Researcher: The target is an XRE family transcriptional regulator from Betaproteobacteria, possibly a single domain of it: MKPHEKLPQPSPDEVRAARKAVGLPQTEASQVVSDAGAKGYRTWQRYEAPLGSADHRPIPNGVWELFLLRTDQHPTHLMVNRKAVPTAKSTASLRTVGR

The starting binder is an antibody Fv: VH: EVKLEESGGGLVQAGGSMKLSCVASGFTVGDYDMNWVRQSPEKGLEWVAEIFDKAFGSATHYAESVKGRFSISRDDSRSTVYLQMNNLRAEDTGIYYCTRDLNYSPNDDYYWGQGTSVTVSS VL: DIVLTQSPASLAVSPGQRATISCRPSESLPDDDDIVINWFQQKPGQPPKLLIYANSNLASGVPARFTGSGSGTDFSLNIHPMEEDDIAMYFCQQENLSTHTFGGGTKLEIK

The predicted pose of the binder on its target:
Amino acid sequence: MKPHEKLPQPSPDEVRAARKAVGLPQTEASQVVSDAGAKGYRTWQRYEAPLGSADHRPIPNGVWELFLLRTDQHPTHLMVNRKAVPTAKSTASLRTVGR
Amino acid sequence: EVKLEESGGGLVQAGGSMKLSCVASGFTVGDYDMNWVRQSPEKGLEWVAEIFDKAFGSATHYAESVKGRFSISRDDSRSTVYLQMNNLRAEDTGIYYCTRDLNYSPNDDYYWGQGTSVTVSS
Amino acid sequence: DIVLTQSPASLAVSPGQRATISCRPSESLPDDDDIVINWFQQKPGQPPKLLIYANSNLASGVPARFTGSGSGTDFSLNIHPMEEDDIAMYFCQQENLSTHTFGGGTKLEIK
Repeated sequence: MKPHEKLPQPSPDEVRAARKAVGLPQTEASQVVSDAGAKGYRTWQRYEAPLGSADHRPIPNGVWELFLLRTDQHPTHLMVNRKAVPTAKSTASLRTVGR
Repeated sequence: EVKLEESGGGLVQAGGSMKLSCVASGFTVGDYDMNWVRQSPEKGLEWVAEIFDKAFGSATHYAESVKGRFSISRDDSRSTVYLQMNNLRAEDTGIYYCTRDLNYSPNDDYYWGQGTSVTVSS
Repeated sequence: DIVLTQSPASLAVSPGQRATISCRPSESLPDDDDIVINWFQQKPGQPPKLLIYANSNLASGVPARFTGSGSGTDFSLNIHPMEEDDIAMYFCQQENLSTHTFGGGTKLEIK
């Protein structure tokens, strides 16, 4: 598989809408993608700040894509468990299906 | 070890100017949002100014009470944050702390320097 | 600007008892969950020190007897059991974009 193309840069409203679609406060949204966890809330606030505002910080494309993947909102790809190969058979109980 | 060491405070006449310095060590100062916060017995803790990390242009923000009079800046090569204070007023009297804000790193806590005292006499 | 009202201004608590400090923002932000409160402790002659970040998370080295909770317009810091080492000023803080506000502080003493 070749690397897929990067997603377009989202607007602040698109970032906010993606967070609200999964019912997360900004601190929990930052925890989805940041090793800093809730400490990243300041940076997440800036991703949602209006364009043209001195407060605005564009969400990095990798952070945006990971957020969409982890919240099942990515337009073209989904995360699957490397071991969760769905088969009609047998040796597997129903396992996580998210390919 | 993270350290923030403020200096440049002292006694100054109302209408005067003063420049504070905050020397940072143990971290790369341009990777963090940095603040000045002041403290007085009358007003408690009061945020003064902020400079964002340099990844997004080191944008600056000011409390309404100091806007137009104070200027925050950073010299990455000296690991130093500055606060230029002009047209000082009696209500600007207090202890001025340099702070490092929380960041996108699991090891970073909000951190305060020891402070430098500013007294504005009328 | 959001004003943070702390209460009480002063509190005396016996060792082993529970101390509760309130922080109330003057308004809620849109979406109710966007106000984020940090708590700082300041002992005499020292700068403030972070205790609790993002409402309820303990900062490094802070004992588990400190608990932050709340949402919307009602936040609290709870200390249980109270110890002599906890005598200090306590401040709540919020940061929303370029707006930064501290509460007026609460002096905690031994009863």

What site does it face?

Modeller: Helices and loops carrying many basic residues, including Lys39, Arg42, Arg46 and Arg57, alongside Tyr41 and Asp55. Target residues go unprefixed, H: and L: mark the binder's heavy and light chains, and numbering is sequential along each chain. All structures and outcomes here are computed, not measured.

Researcher: Would H:N103L/L:H100F count as affinity-maturing?

Modeller: No, predicted affinity stays flat, and the parent sequence, the best so far, stands. H:Leu103 only grazes the target, as the asparagine does, while L:Phe100 trades a hydrogen bond to Arg42 for packing against it.

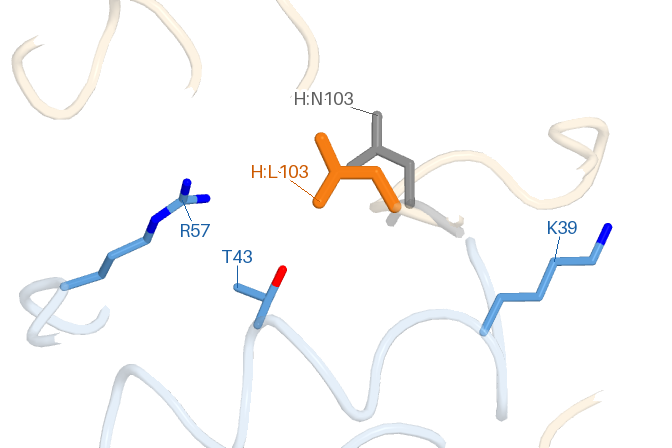
H:N103L is shown with the old side chain gray, the new one orange, and target Lys39, Thr43 and Arg57 blue. Throughout, dashed lines are the polar contacts of just the one model drawn; the text counts only contacts that most of the models share.

Researcher: Characterise the binding outcome of H:D33E.

Modeller: Improved predicted binding, so it enters the parent sequence. In CDR-H1, aspartate forms a salt bridge with Arg46, whereas glutamate bridges both Arg42 and Arg46. Its extra methylene probably supplies the reach.

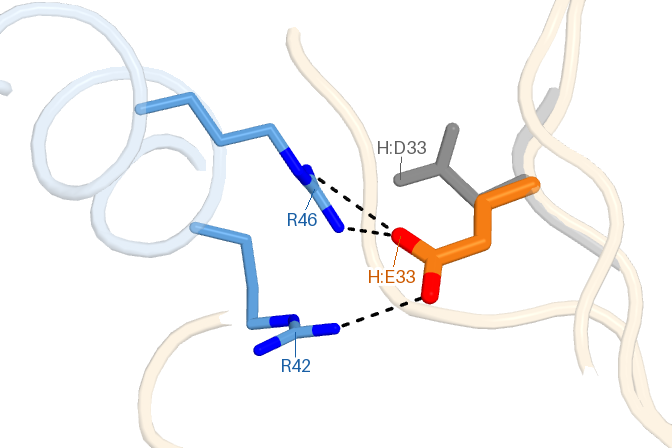
H:D33E is shown with target Arg42 and Arg46.

Researcher: H:P106R/L:Y53R: good idea or bad for binding?

Modeller: Bad; predicted binding drops sharply. In the parent sequence, H:Pro106 rests against Asp35 and Ala36, and L:Tyr53 against Ala38 and Lys39. The variant cannot be placed reliably, so its contacts are unknown, though repulsion near Lys39 is plausible.

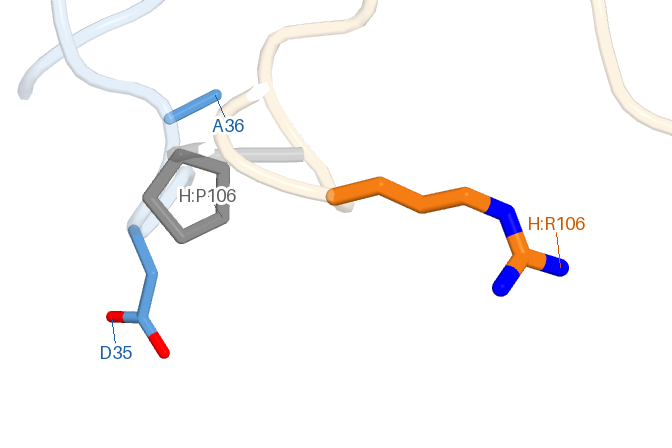
H:P106R is overlaid on the parent sequence's pose, with target Asp35 and Ala36.

Researcher: How does H:F52V/H:Y104V affect the bound state?

Modeller: It is predicted to be stabilised, and both edits are kept. H:Val52 loses most of phenylalanine's contact with Arg46. H:Val104 exchanges tyrosine's packing against Thr43 for a backbone-to-backbone hydrogen bond with Ala36. Smaller residues may let the loops settle, but neither edit can be credited alone.

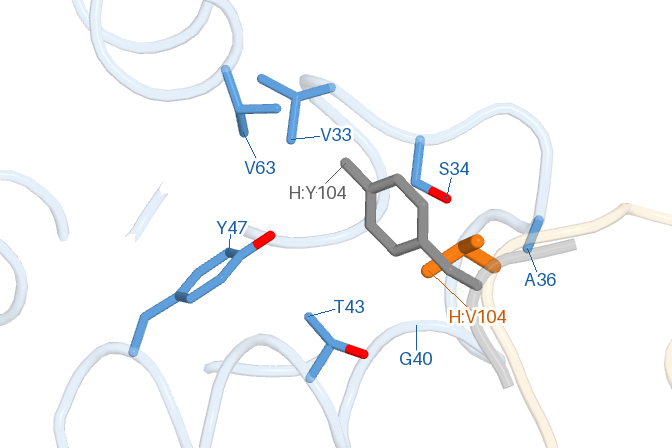
H:Y104V is shown with target residues including Ala36, Gly40 and Thr43.

Researcher: Does H:L102Y/L:Y53L weaken or strengthen the grip?

Modeller: It weakens the modelled grip. H:Tyr102 keeps leucine's Lys39 contact and adds Tyr41, and L:Leu53 still meets Ala38 and Lys39. L:Ala54 loses Thr27, but the contacts offer no clear explanation.

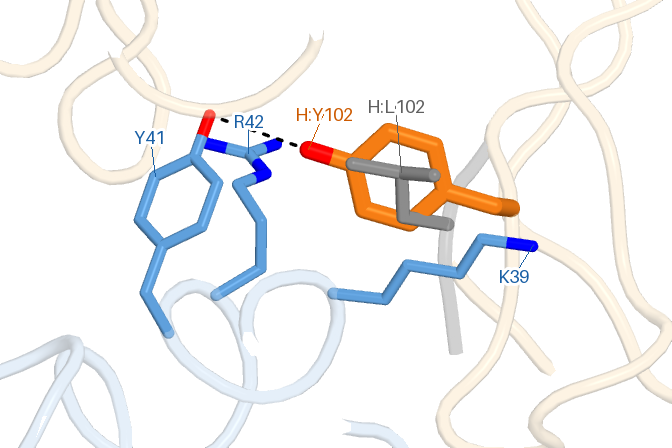
H:L102Y is shown with target Lys39, Tyr41 and Arg42.

Researcher: Does H:F56W/H:S105G mature affinity?

Modeller: No, computed affinity stays level, so neither is kept. The larger ring of H:Trp56 extends packing from Arg57 to Pro58, and H:Gly105 gains a backbone hydrogen bond to Lys39. Losses elsewhere, including H:Val104's bond to Ala36, may offset this.

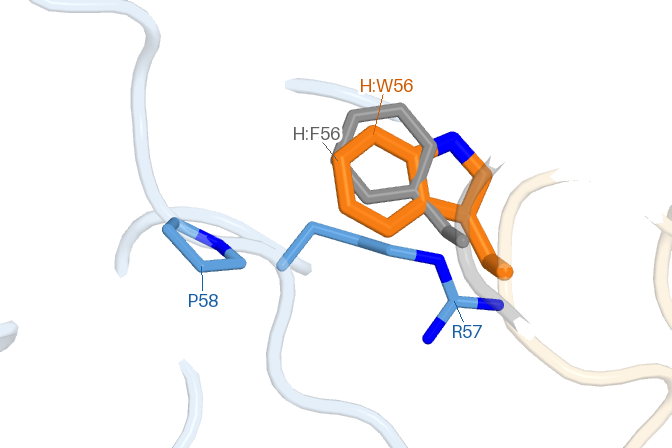
H:F56W is shown with target Arg57 and Pro58.

Researcher: What is the binding outcome of L:Y53H?

Modeller: Impaired binding is predicted. At this framework position, histidine keeps Lys39 but loses Ala38, and neighbouring L:Ala54 loses Thr27. Tyrosine's larger ring probably covers this patch better.

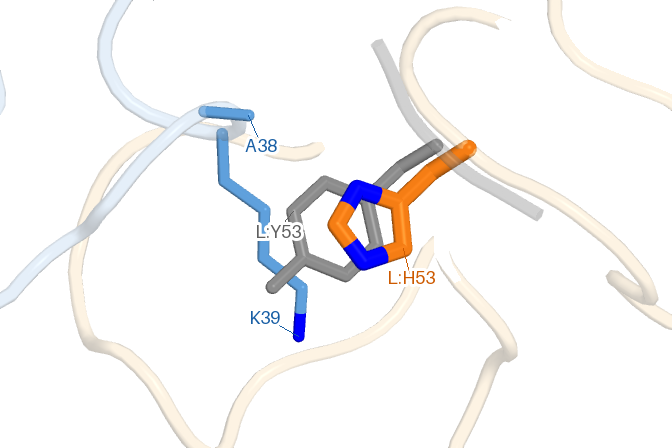
L:Y53H is shown with target Ala38 and Lys39.

Researcher: Is H:V104G/L:Y53I a good or bad idea?

Modeller: Bad; modelled binding falls. H:Gly104 bonds to the backbone of Lys39 instead of Ala36, L:Ile53 retains tyrosine's packing partners, and H:Asp109 loses its salt bridge to Lys39. A looser CDR-H3 or the missing aromatic ring could be responsible.

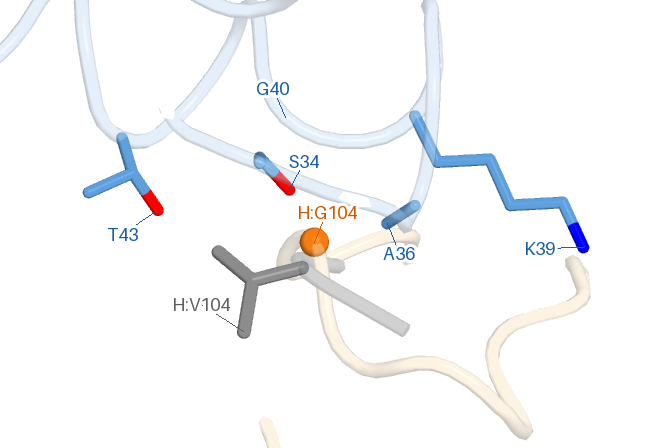
H:V104G is shown with target residues including Ala36 and Lys39.

Researcher: What does L:V36I/L:S98K do to the bound state?

Modeller: It destabilises the predicted complex. L:Ile36 contacts Thr27 and Tyr41 as valine does, and L:Lys98 forms a salt bridge with Asp55, which serine only brushes. CDR-H3, however, loses contacts with Asp35 and Ala36, which may outweigh the new charge pair.

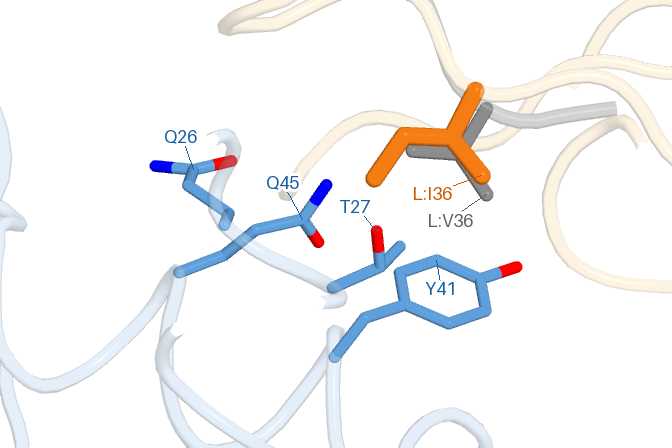
L:V36I is shown with target Gln26, Thr27, Tyr41 and Gln45.

Researcher: Does L:D34G loosen or tighten the grip?

Modeller: Neither; the predicted grip is essentially unchanged, and the parent sequence stays. Neither aspartate nor glycine at this CDR-L1 position holds a lasting target contact in this comparison, which may explain the tolerance.

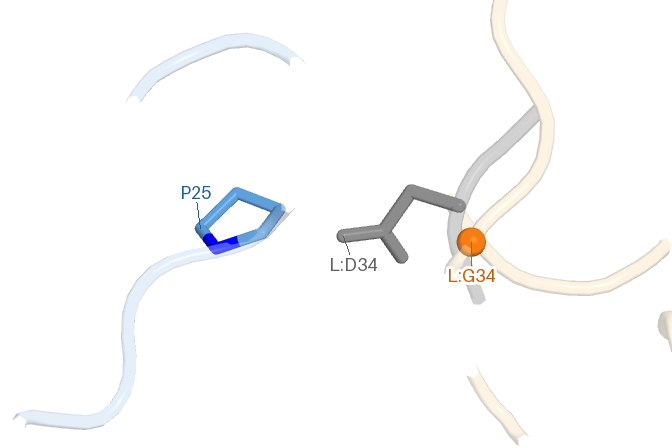
L:D34G is shown with target Pro25.

Researcher: Would H:P106M/L:D31W be affinity-maturing?

Modeller: No, it erodes predicted affinity. H:Met106 loses proline's packing against Asp35 and its backbone hydrogen bond to Lys39. L:Asp31 lightly touches Arg16 and Lys20, and tryptophan only skims Arg16. Losing either proline's rigidity or a complementary charge could matter.

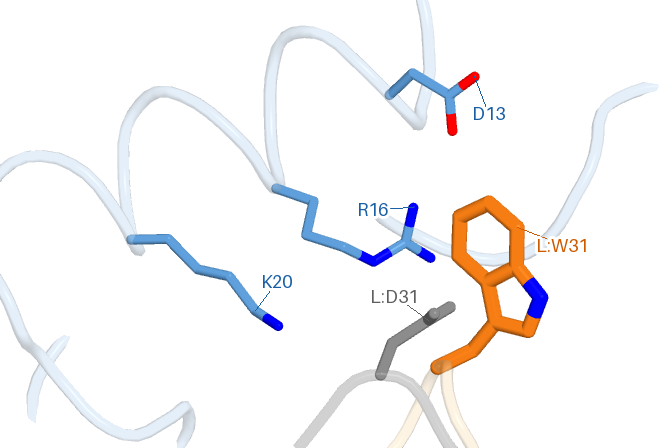
L:D31W is shown with target Asp13, Arg16 and Lys20.

Researcher: Characterise the outcome of H:V52S.

Modeller: Unchanged predicted binding, so valine stays. Valine makes only glancing contact with Arg46 and serine has no stable contact, suggesting that this CDR-H2 side chain contributes little.

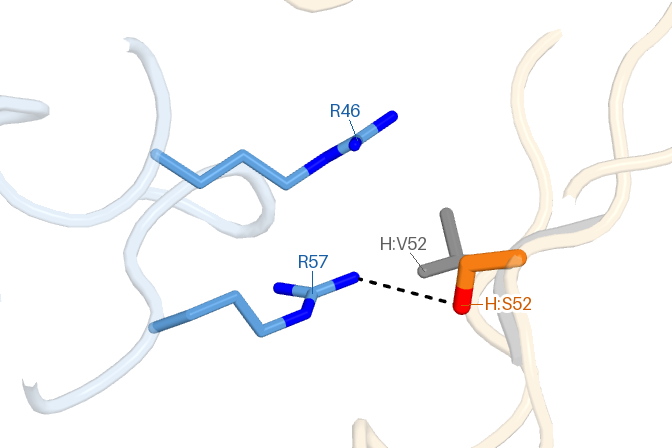
H:V52S is shown with target Arg46 and Arg57.

Researcher: H:D101N/H:N107D: good or bad for binding?

Modeller: Good; predicted affinity rises, and both join the parent sequence. H:Asn101 grazes Tyr41 as well as Arg42, and H:Asp107, like the asparagine, only brushes Lys39. Elsewhere, hydrogen bonds form from H:Asp108's backbone to Lys39 and from L:Ser98 to Asp55, while other contacts go, including H:Asp109's salt bridge. Moving a negative charge along CDR-H3 may reseat the loop, but the contacts do not settle the cause.

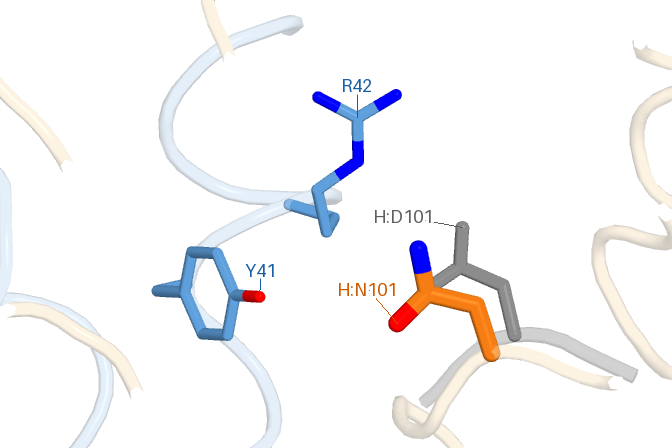
H:D101N is shown with target Tyr41 and Arg42.

Researcher: How does the bound state respond to H:E50A/H:L102P?

Modeller: It is destabilised in the prediction. H:Ala50 forfeits glutamate's salt bridges to Arg42 and Arg46, probably costing more than it saves in repulsion from Asp55. H:Pro102 still contacts Lys39, though it may also constrain the loop.

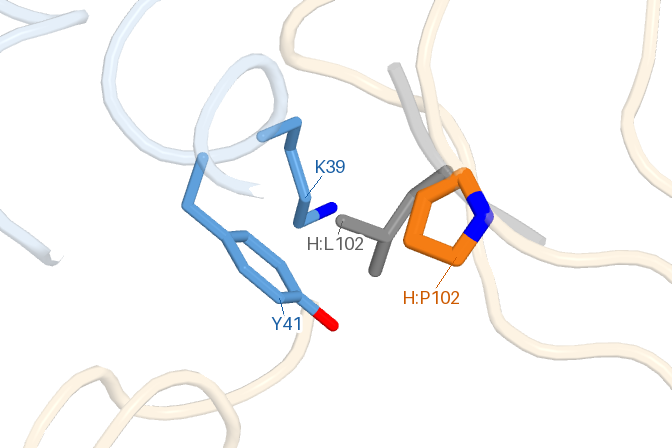
H:L102P is shown with target Lys39 and Tyr41.

Researcher: Does L:Y53E/L:N55S strengthen or weaken the grip?

Modeller: It greatly weakens the predicted grip. L:Glu53 gains a salt bridge to Lys39 but gives up tyrosine's packing against Ala38 and Tyr41, while L:Ser55 loses a faint touch on Thr27. Charge pairing seems a poor substitute for the ring, although this trial does not separate the edits.

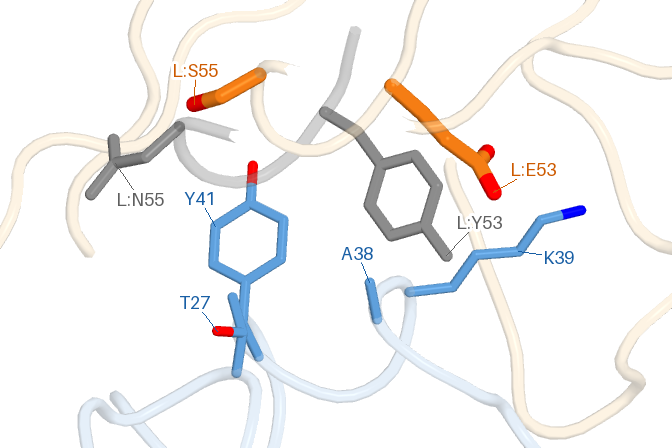
L:Y53E/L:N55S is shown with target Thr27, Ala38, Lys39 and Tyr41.

Researcher: Is H:F56N/H:L102D affinity-maturing?

Modeller: No, computed affinity declines. H:Phe56 lies against Arg46, Asp55, His56 and Arg57, whereas asparagine retains only Arg57. H:Asp102 touches Lys39, as leucine does, without forming a salt bridge. Reduced nonpolar packing is a likely cost.

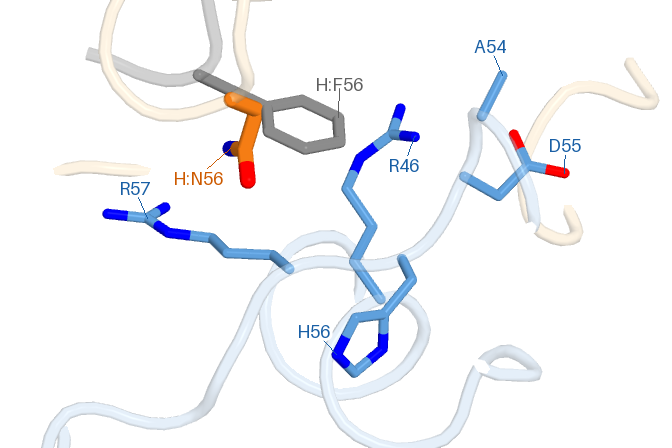
H:F56N is shown with target Arg46, Ala54, Asp55, His56 and Arg57.

Researcher: Which design comes out best overall?

Modeller: The one carrying H:D33E/H:F52V/H:D101N/H:Y104V/H:N107D: VH: EVKLEESGGGLVQAGGSMKLSCVASGFTVGDYEMNWVRQSPEKGLEWVAEIVDKAFGSATHYAESVKGRFSISRDDSRSTVYLQMNNLRAEDTGIYYCTRNLNVSPDDDYYWGQGTSVTVSS VL: DIVLTQSPASLAVSPGQRATISCRPSESLPDDDDIVINWFQQKPGQPPKLLIYANSNLASGVPARFTGSGSGTDFSLNIHPMEEDDIAMYFCQQENLSTHTFGGGTKLEIK

It is predicted to bind far better than the start, with moderate confidence in its modelled interface.

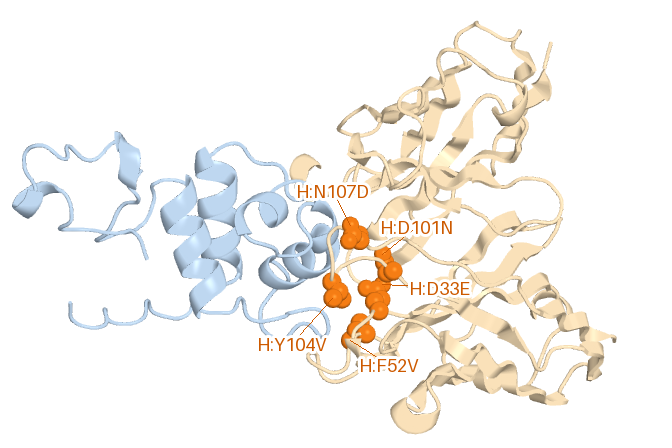
The final complex is shown with the target pale blue, the binder pale orange and side chains that differ from the start as orange spheres.

Researcher: What does this target want from a binder?

Modeller: The predictions favor acidic side chains that reach its basic residues, notably H:Glu33 and H:Glu50 at Arg42 and Arg46. In the final model, H:Asp53 also pairs with Arg57, and L:Asp31, L:Asp33 and L:Asp34 with the Arg16, Arg19 and Lys20 patch, though L:Asp34 is replaceable in an earlier parent sequence.

They also favor aromatic packing: L:Tyr53 against Ala38, Lys39 and Tyr41, and probably a ring such as H:Phe56 against Arg57. Every trial replacing L:Tyr53 fares worse, although only histidine is tried alone. H:Leu102 and H:Pro106 look worth keeping beside Lys39, as do the compact H:Val52 and H:Val104 and the combination of H:Asn101 with H:Asp107, all on evidence from paired edits.

The predictions argue against adding arginines near Lys39, stripping the acids that face Arg42 and Arg46, and giving up established packing for one new salt bridge.